# Designing a minibinder for peptidase inhibitor family I36

The target is a protein of peptidase inhibitor family I36.

Target sequence: MRKMFSAAAAFATAATAVVAMSGAAQAAPADDSWDGCPYGAVCIYGQGVVPANNPHPTDVYYSYGAHNLSNQVGNHWVLNNQYGGASMSLCKGYNGTDCGTPIAQGYGVNADLTPINSITLNRP

Starting binder sequence: QVRRIRRSSGDLSVDLTGMSREEAVEAIMEAMREASGGPDFESEAERRAFAERYVDAGYNFFALKQ

Structure prediction before any mutation:
Amino acid sequence: MRKMFSAAAAFATAATAVVAMSGAAQAAPADDSWDGCPYGAVCIYGQGVVPANNPHPTDVYYSYGAHNLSNQVGNHWVLNNQYGGASMSLCKGYNGTDCGTPIAQGYGVNADLTPINSITLNRP
Amino acid sequence: QVRRIRRSSGDLSVDLTGMSREEAVEAIMEAMREASGGPDFESEAERRAFAERYVDAGYNFFALKQ
Repeated sequence: MRKMFSAAAAFATAATAVVAMSGAAQAAPADDSWDGCPYGAVCIYGQGVVPANNPHPTDVYYSYGAHNLSNQVGNHWVLNNQYGGASMSLCKGYNGTDCGTPIAQGYGVNADLTPINSITLNRP
Repeated sequence: QVRRIRRSSGDLSVDLTGMSREEAVEAIMEAMREASGGPDFESEAERRAFAERYVDAGYNFFALKQ
């Protein structure tokens, strides 16, 4: 099981590195970025945006603790690309209060952020 | 049959829309077994309790990093 991504297809595309505009050939996404969410971050995507189709988060958070949100209306994908057992929560209050079920590392949800006023990045 | 995997975002995603609660829990549990990340569980009962919390949180769409 641990060798799934080590079986990545051999790339014989050195002939035209111009087509390397795909990030997959660089293996940088395999450095644990997730649909444009950097490794170690929690990311929020724009309303109605599907991360796999538009891998450009609008908000990226790295530090543990609360982060107040503004103008997050309707449904958004939130990806938790943290590691080491870290989780994150969507909170109705500001400053990390009134928080919902923690979202484990490597998990994401599409949620209505209208009532959400902060998120927390939680230490393991 | 579990509605395990639908591609909606990321490498692995689950759309729970239209599922009964039991179907939704089973879909999340199956996705958790296929994902390479996430928390470790000491038992299937613990995994199920975790999945139930996610389903009961009211989200319909989940993504799991492979």

All structures and binding outcomes here are computed predictions, not laboratory measurements.

## Round 1: D40R

Q: The starting binder is the first baseline. Its loop residue Asp40 has no lasting contact with the target. Does D40R make the binder less sticky?

A: Yes, it is predicted to be far less sticky, and the baseline stands. The variant cannot be placed reliably on the target, so no contacts explain the effect of this charge reversal.

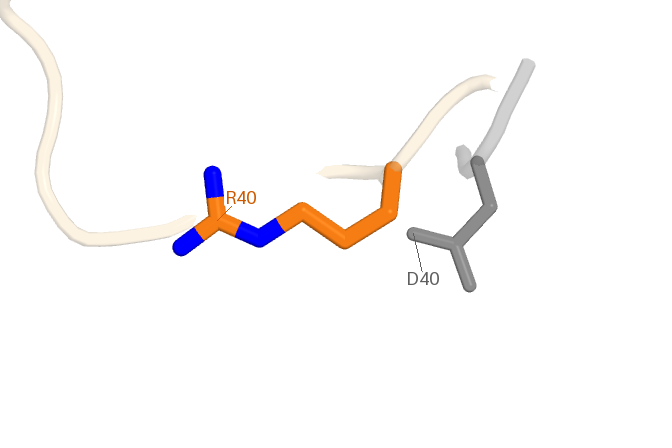
D40R, with no target residue near enough to draw; close-ups show the old side chain in gray, the new one in orange and target residues in blue. In every panel, a dashed line is a polar contact in that particular model; only those that persist from model to model count as bonds in the text.

## Round 2: L64I

Q: Binder Leu64, in the third strand, rests against target Tyr107. Does the binder attach better after L64I?

A: Yes, predicted attachment is far better, and this becomes the baseline. Ile64 still touches Tyr107. Binder Asn60 gains hydrogen bonds to target Asn75 and Asn110, while some packing elsewhere is lost. Isoleucine branches next to the backbone and favors strand geometry, so it may steady the strand that pairs with the target.

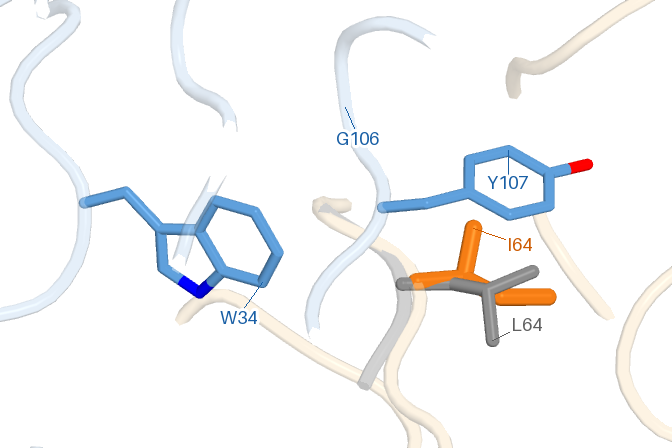
L64I with target Trp34, Gly106 and Tyr107.

## Round 3: D11T

Q: Binder Asp11, in the second strand, touches and hydrogen-bonds to target Trp34, and lies near the like charge of target Asp35. Should we expect D11T to improve the binder?

A: No, expect a large decline, so the baseline stays. Thr11 hydrogen-bonds to both Trp34 and Asp35, but no longer packs against the tryptophan, and binder Asn60 loses contacts with target Asn75 and Asn110. These losses may outweigh any relief from charge repulsion.

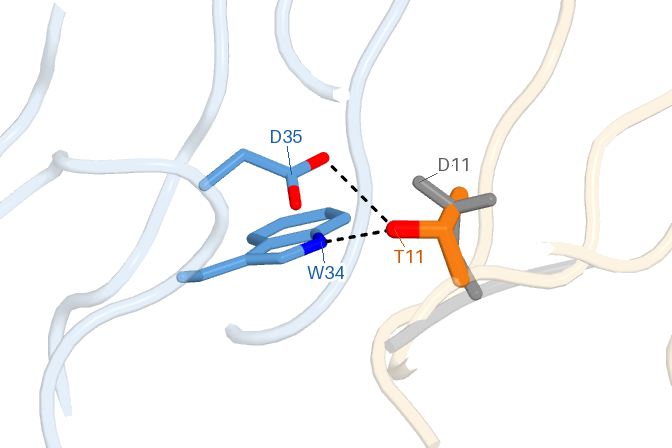
D11T with target Trp34 and Asp35.

## Round 4: S36D+I64A

Q: Binder Ser36 is in a loop with no regular target contact, and Ile64 lies against target Tyr107. What would you expect from S36D+I64A?

A: Expect weaker binding; neither substitution is kept. Asp36 finds no stable partner and Ala64 still reaches Tyr107, but hydrogen bonds from binder Asp11 and Asn60 disappear. Alanine may support the strand less well than isoleucine, though the added charge could also be responsible.

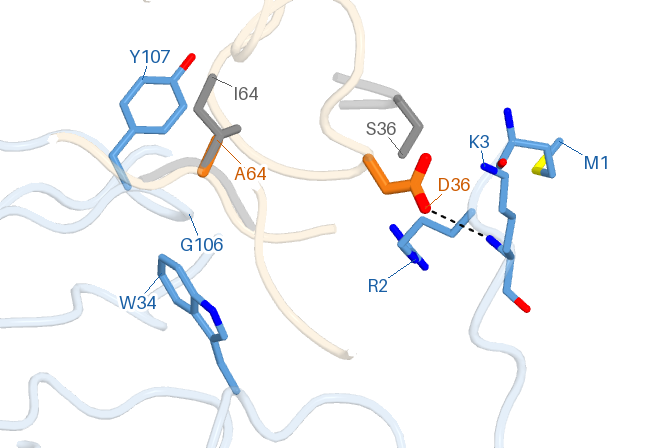
S36D+I64A with target Met1, Arg2, Lys3, Trp34, Gly106 and Tyr107.

## Round 5: R53L+K65A

Q: Binder Arg53, in the second helix, grazes target Thr101. Binder Lys65, in the third strand, hydrogen-bonds to target Asn81 and the backbones of Asp32 and Gly106, and packs against Trp34, Asn81 and Gly106. Will the target be bound less tightly after R53L+K65A?

A: Yes, far less tightly in the prediction, and the baseline holds. No dependable model of the complex emerges. Removing the well-connected lysine is the likelier cause, but this pair cannot separate the two effects.

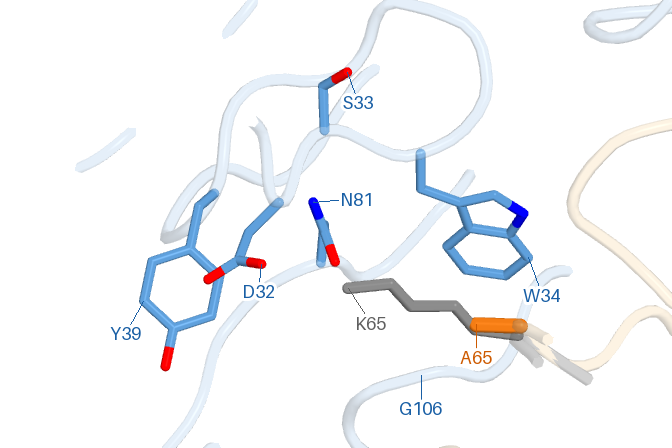
K65A with target Asp32, Ser33, Trp34, Tyr39, Asn81 and Gly106.

## Round 6: D40R

Q: In the baseline carrying Ile64, binder Asp40 still has no persistent target contact. True or false: D40R would boost affinity here.

A: False; predicted affinity falls sharply, and the baseline is unchanged. Arg40 makes no lasting contact either, while binder Asn60 loses its packing and a hydrogen bond with target Asn110. With two different baselines responding alike, the aspartate may help through loop shape or overall charge.

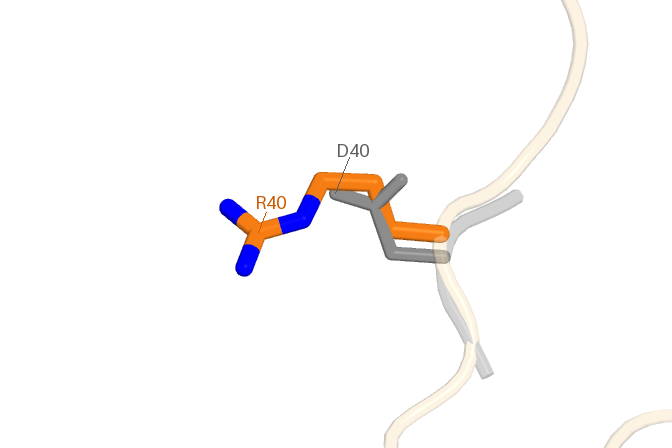
D40R, with no target residue close enough to appear.

## Round 7: I28L+M29A

Q: Binder Ile28 and Met29 sit in the first helix, and neither consistently touches the target. Is the binder less sticky with I28L+M29A?

A: No, it is predicted to be stickier, and both substitutions join the baseline. The new residues also stay off the target. Binder Pro39, Tyr54 and Phe62 gain packing against target Ala104, Thr101 and Val109, respectively, while Phe50 and Asn60 lose contacts. Leucine and alanine both favor helices and may settle the fold, but neither can be credited alone.

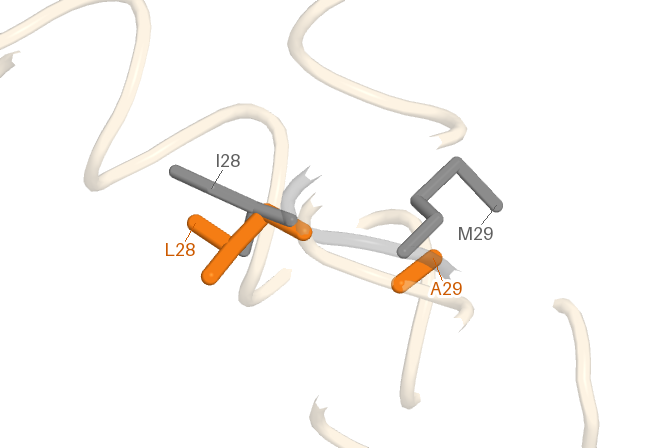
I28L+M29A, with no target residue within drawing range.

## Round 8: R53H

Q: Binder Arg53 now packs against target Thr101. Does the binder attach better after R53H?

A: No, predicted attachment is about as before, so the baseline keeps arginine. His53 only brushes Thr101, and the backbone of binder Gly10 gains a hydrogen bond to target Trp34. Neither arginine's length nor its permanent charge appears essential here.

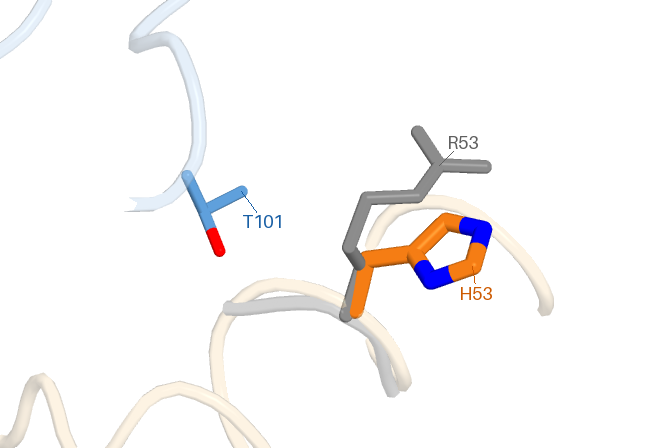
R53H with target Thr101.

## Round 9: K65L

Q: Binder Lys65 lies along target Trp34 and Gly106, pairs with the Gly106 backbone, and reaches Asn81 and the Asp32 backbone. If we introduce K65L, should we expect improvement?

A: No, expect a decline; lysine stays. Leu65 preserves the Trp34 packing and the Gly106 contacts, but loses the hydrogen bonds to Asp32 and Asn81, and the binder shifts on the target. Leucine can mimic lysine's hydrocarbon stem but lacks its amino tip, which probably anchors this end of the strand.

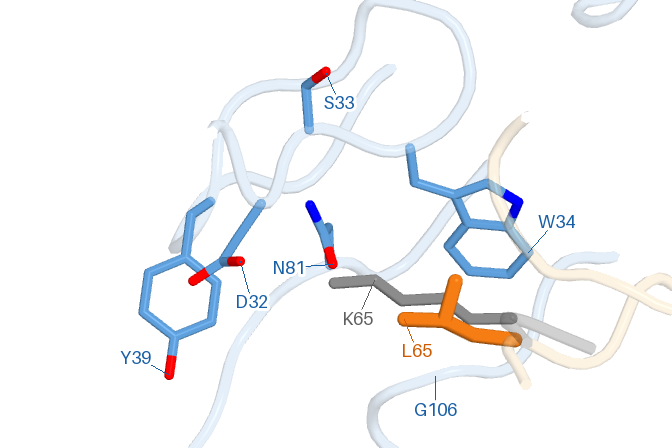
K65L with target Asp32, Ser33, Trp34, Tyr39, Asn81 and Gly106.

## Round 10: Y54W

Q: Binder Tyr54, in the second helix, nestles against target Thr101, Ile103 and Tyr107 and hydrogen-bonds to the backbones of Pro102 and Ala104. What would you expect from Y54W?

A: Expect weaker binding, which leaves the baseline in place. Trp54 retains the packing and the Pro102 bond, but touches Ala104 without hydrogen-bonding to it. Tyrosine's hydroxyl can both donate and accept hydrogen bonds, whereas tryptophan's ring NH only donates, a plausible reason for the poorer fit.

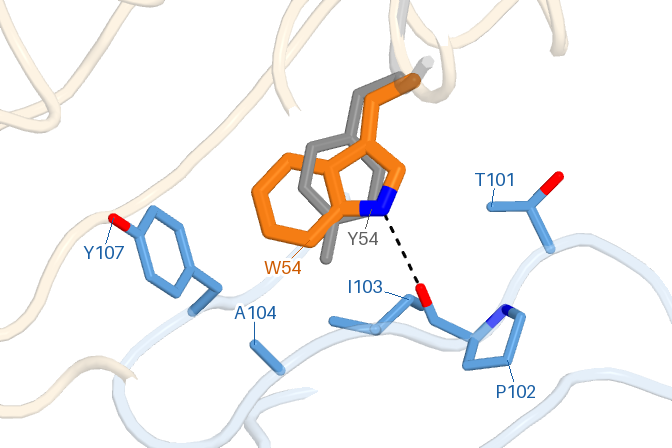
Y54W with target Thr101, Pro102, Ile103, Ala104 and Tyr107.

## Round 11: D11L+F41M

Q: Binder Asp11 remains near target Asp35, and binder Phe41, in a loop, just skims target Tyr107. Will the target be bound less tightly after D11L+F41M?

A: Yes, the prediction is for much looser binding, and both are dropped. Leu11 packs against target Trp34 and Ala52, Met41 has no regular contact, and binder Tyr54 loses its bond to target Pro102. Either substitution could be responsible, but as with D11T, removing the nearby like charge brings no net benefit.

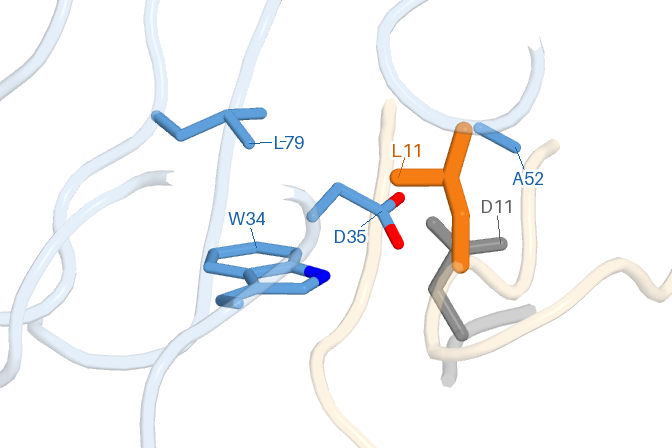
D11L with target Trp34, Asp35, Ala52 and Leu79.

## Round 12: P39A

Q: Binder Pro39, in a loop, leans on target Ala104 and Tyr107. True or false: P39A would boost affinity.

A: False; predicted affinity stays about level, and proline is retained. Ala39 loses those contacts and the binder repositions. Binder Phe50, Ala57 and Tyr59 pick up packing against target Tyr107, Thr101 and Ile103, respectively, which may compensate.

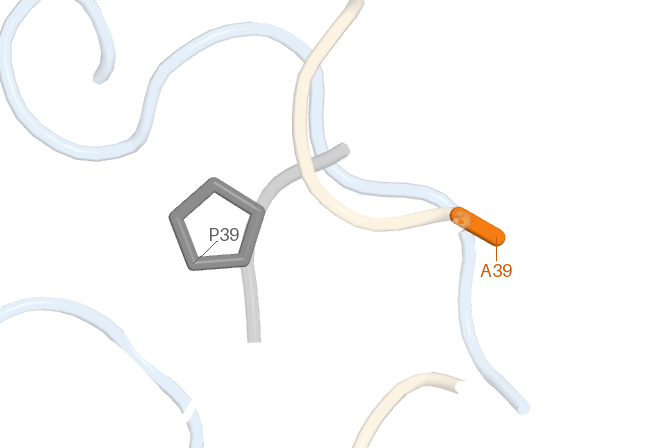
P39A, with the old binder laid onto the new pose and no target residue near enough to draw.

## Round 13: A57V+F62L

Q: Binder Ala57, in the second helix, lightly touches target Thr101, while binder Phe62, in the third strand, packs against target Val109. Does A57V+F62L make the binder less sticky?

A: Yes, it is predicted to be less sticky, and the baseline remains. Val57 packs against Thr101 and Leu62 keeps the Val109 contact, so the contacts do not explain the decline. Valine suits helices poorly, and losing the aromatic ring could loosen the fold; either might contribute.

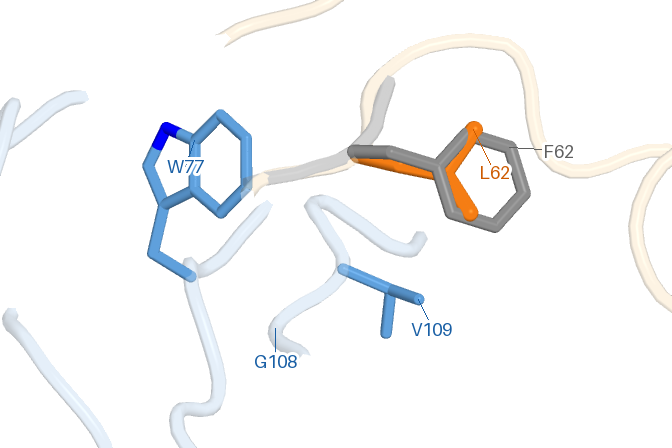
F62L with target Trp77, Gly108 and Val109.

## Round 14: P39V

Q: Binder Pro39 still rests on target Ala104 and Tyr107. Does the binder attach better after P39V?

A: No, it is predicted to attach about as before, so the baseline stays. Val39 keeps only the Tyr107 contact. The backbone of binder Gly38 gains a hydrogen bond to target Gln105 and binder Phe50 packs more, while Tyr54 loses its bond to target Pro102. As with alanine, gains seem to offset losses.

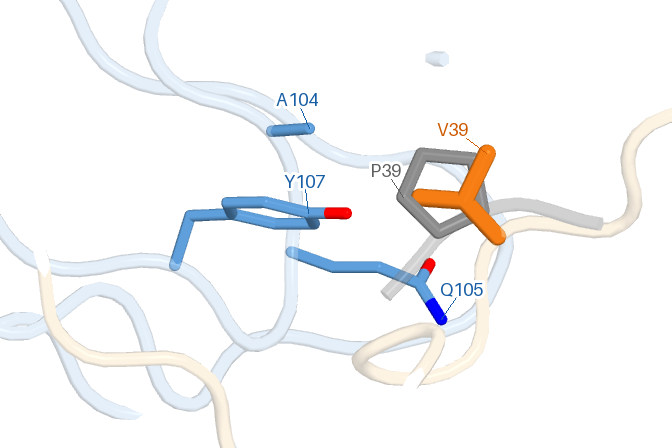
P39V with target Ala104, Gln105 and Tyr107.

## Round 15: F61E

Q: Binder Phe61, in the third strand, packs against target Trp77 and Asn110 and pairs with the Asn110 backbone. Should we expect F61E to improve the binder?

A: No, expect no meaningful change; phenylalanine stays. Glu61 preserves the packing and backbone pairing and adds a hydrogen bond to Asn110. Backbone pairing may matter more here than an aromatic ring, or the new bond may make up for the ring's loss.

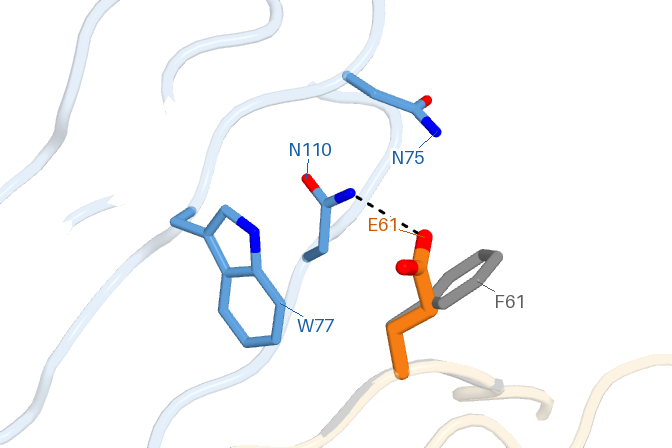
F61E with target Asn75, Trp77 and Asn110.

## Round 16: Y54V

Q: Binder Tyr54 contacts target Thr101, Ile103 and Tyr107 and hydrogen-bonds to the Pro102 and Ala104 backbones. What would you expect from Y54V?

A: Expect much weaker binding; the baseline keeps tyrosine. Val54 only grazes Thr101 and Ile103, misses Tyr107 and cannot form the side-chain hydrogen bonds. Tryptophan preserves the packing and suffers less, suggesting that both the ring's reach and the hydroxyl count.

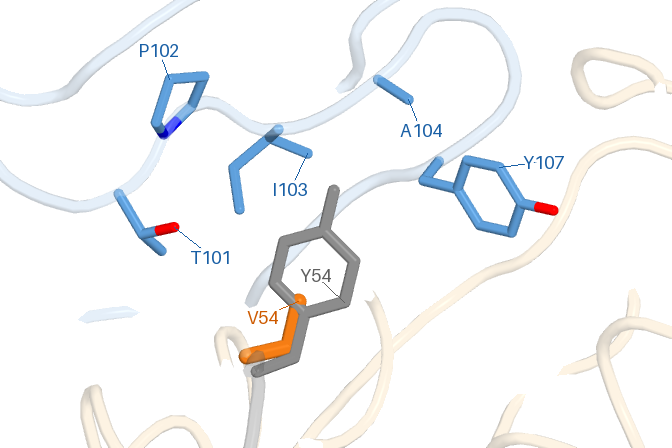
Y54V with target Thr101, Pro102, Ile103, Ala104 and Tyr107.

## Round 17: S13F+F50L

Q: Binder Ser13, in the second strand, has no lasting target contact, and binder Phe50, in the second helix, brushes target Ala104. Will the target be bound less tightly after S13F+F50L?

A: No, more tightly in the prediction, and this becomes the baseline. Phe13 packs against target Ala52 and Trp77, while Leu50 only skims Ala104 and Tyr107. The new hydrophobic contact is an appealing explanation, although S13F is not tested alone.

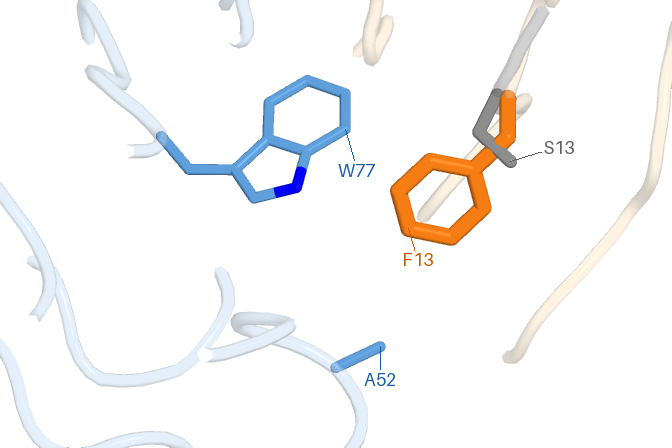
S13F with target Ala52 and Trp77.

## The final design and what the target favors

The best design carries S13F+I28L+M29A+F50L+L64I. It is predicted to bind far better than the starting binder, with a confidently modelled interface.

Final binder sequence: QVRRIRRSSGDLFVDLTGMSREEAVEALAEAMREASGGPDFESEAERRALAERYVDAGYNFFAIKQ

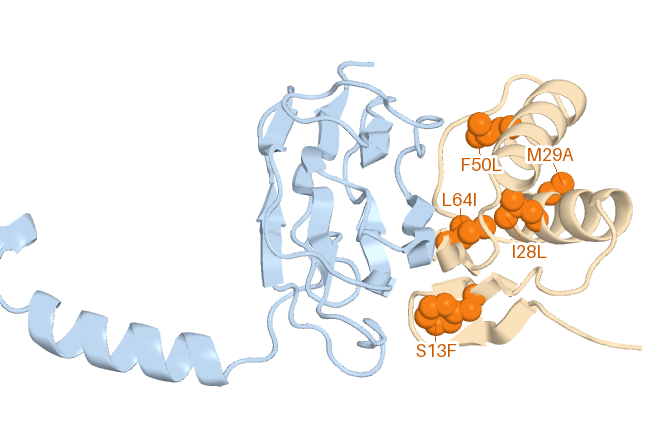
The final complex, with the target in pale blue, the binder in pale orange and side chains that differ from the start as orange spheres.

The predictions favor a binder strand whose residues 61, 63 and 65 pair with the backbones of target Asn110, Gly108 and Gly106. Along it, they prefer isoleucine at 64, against target Tyr107, and lysine at 65, whose stem lies on target Trp34 while its tip reaches Asp32 and Asn81. From the second helix, they favor tyrosine at 54, combining ring packing with hydrogen bonds to the target's loop backbone.

Phenylalanine at binder position 13, against target Ala52 and Trp77, is favored together with Leu50, as is the Leu28 and Ala29 pair in the first helix. There is latitude for alanine or valine at 39, histidine at 53 and glutamate at 61.

The predictions argue against replacing binder Tyr54 with tryptophan or valine, removing the charged tip of Lys65, reversing the charge of Asp40, or combining Val57 with Leu62. They also favor keeping binder Asp11, even though it sits close to target Asp35.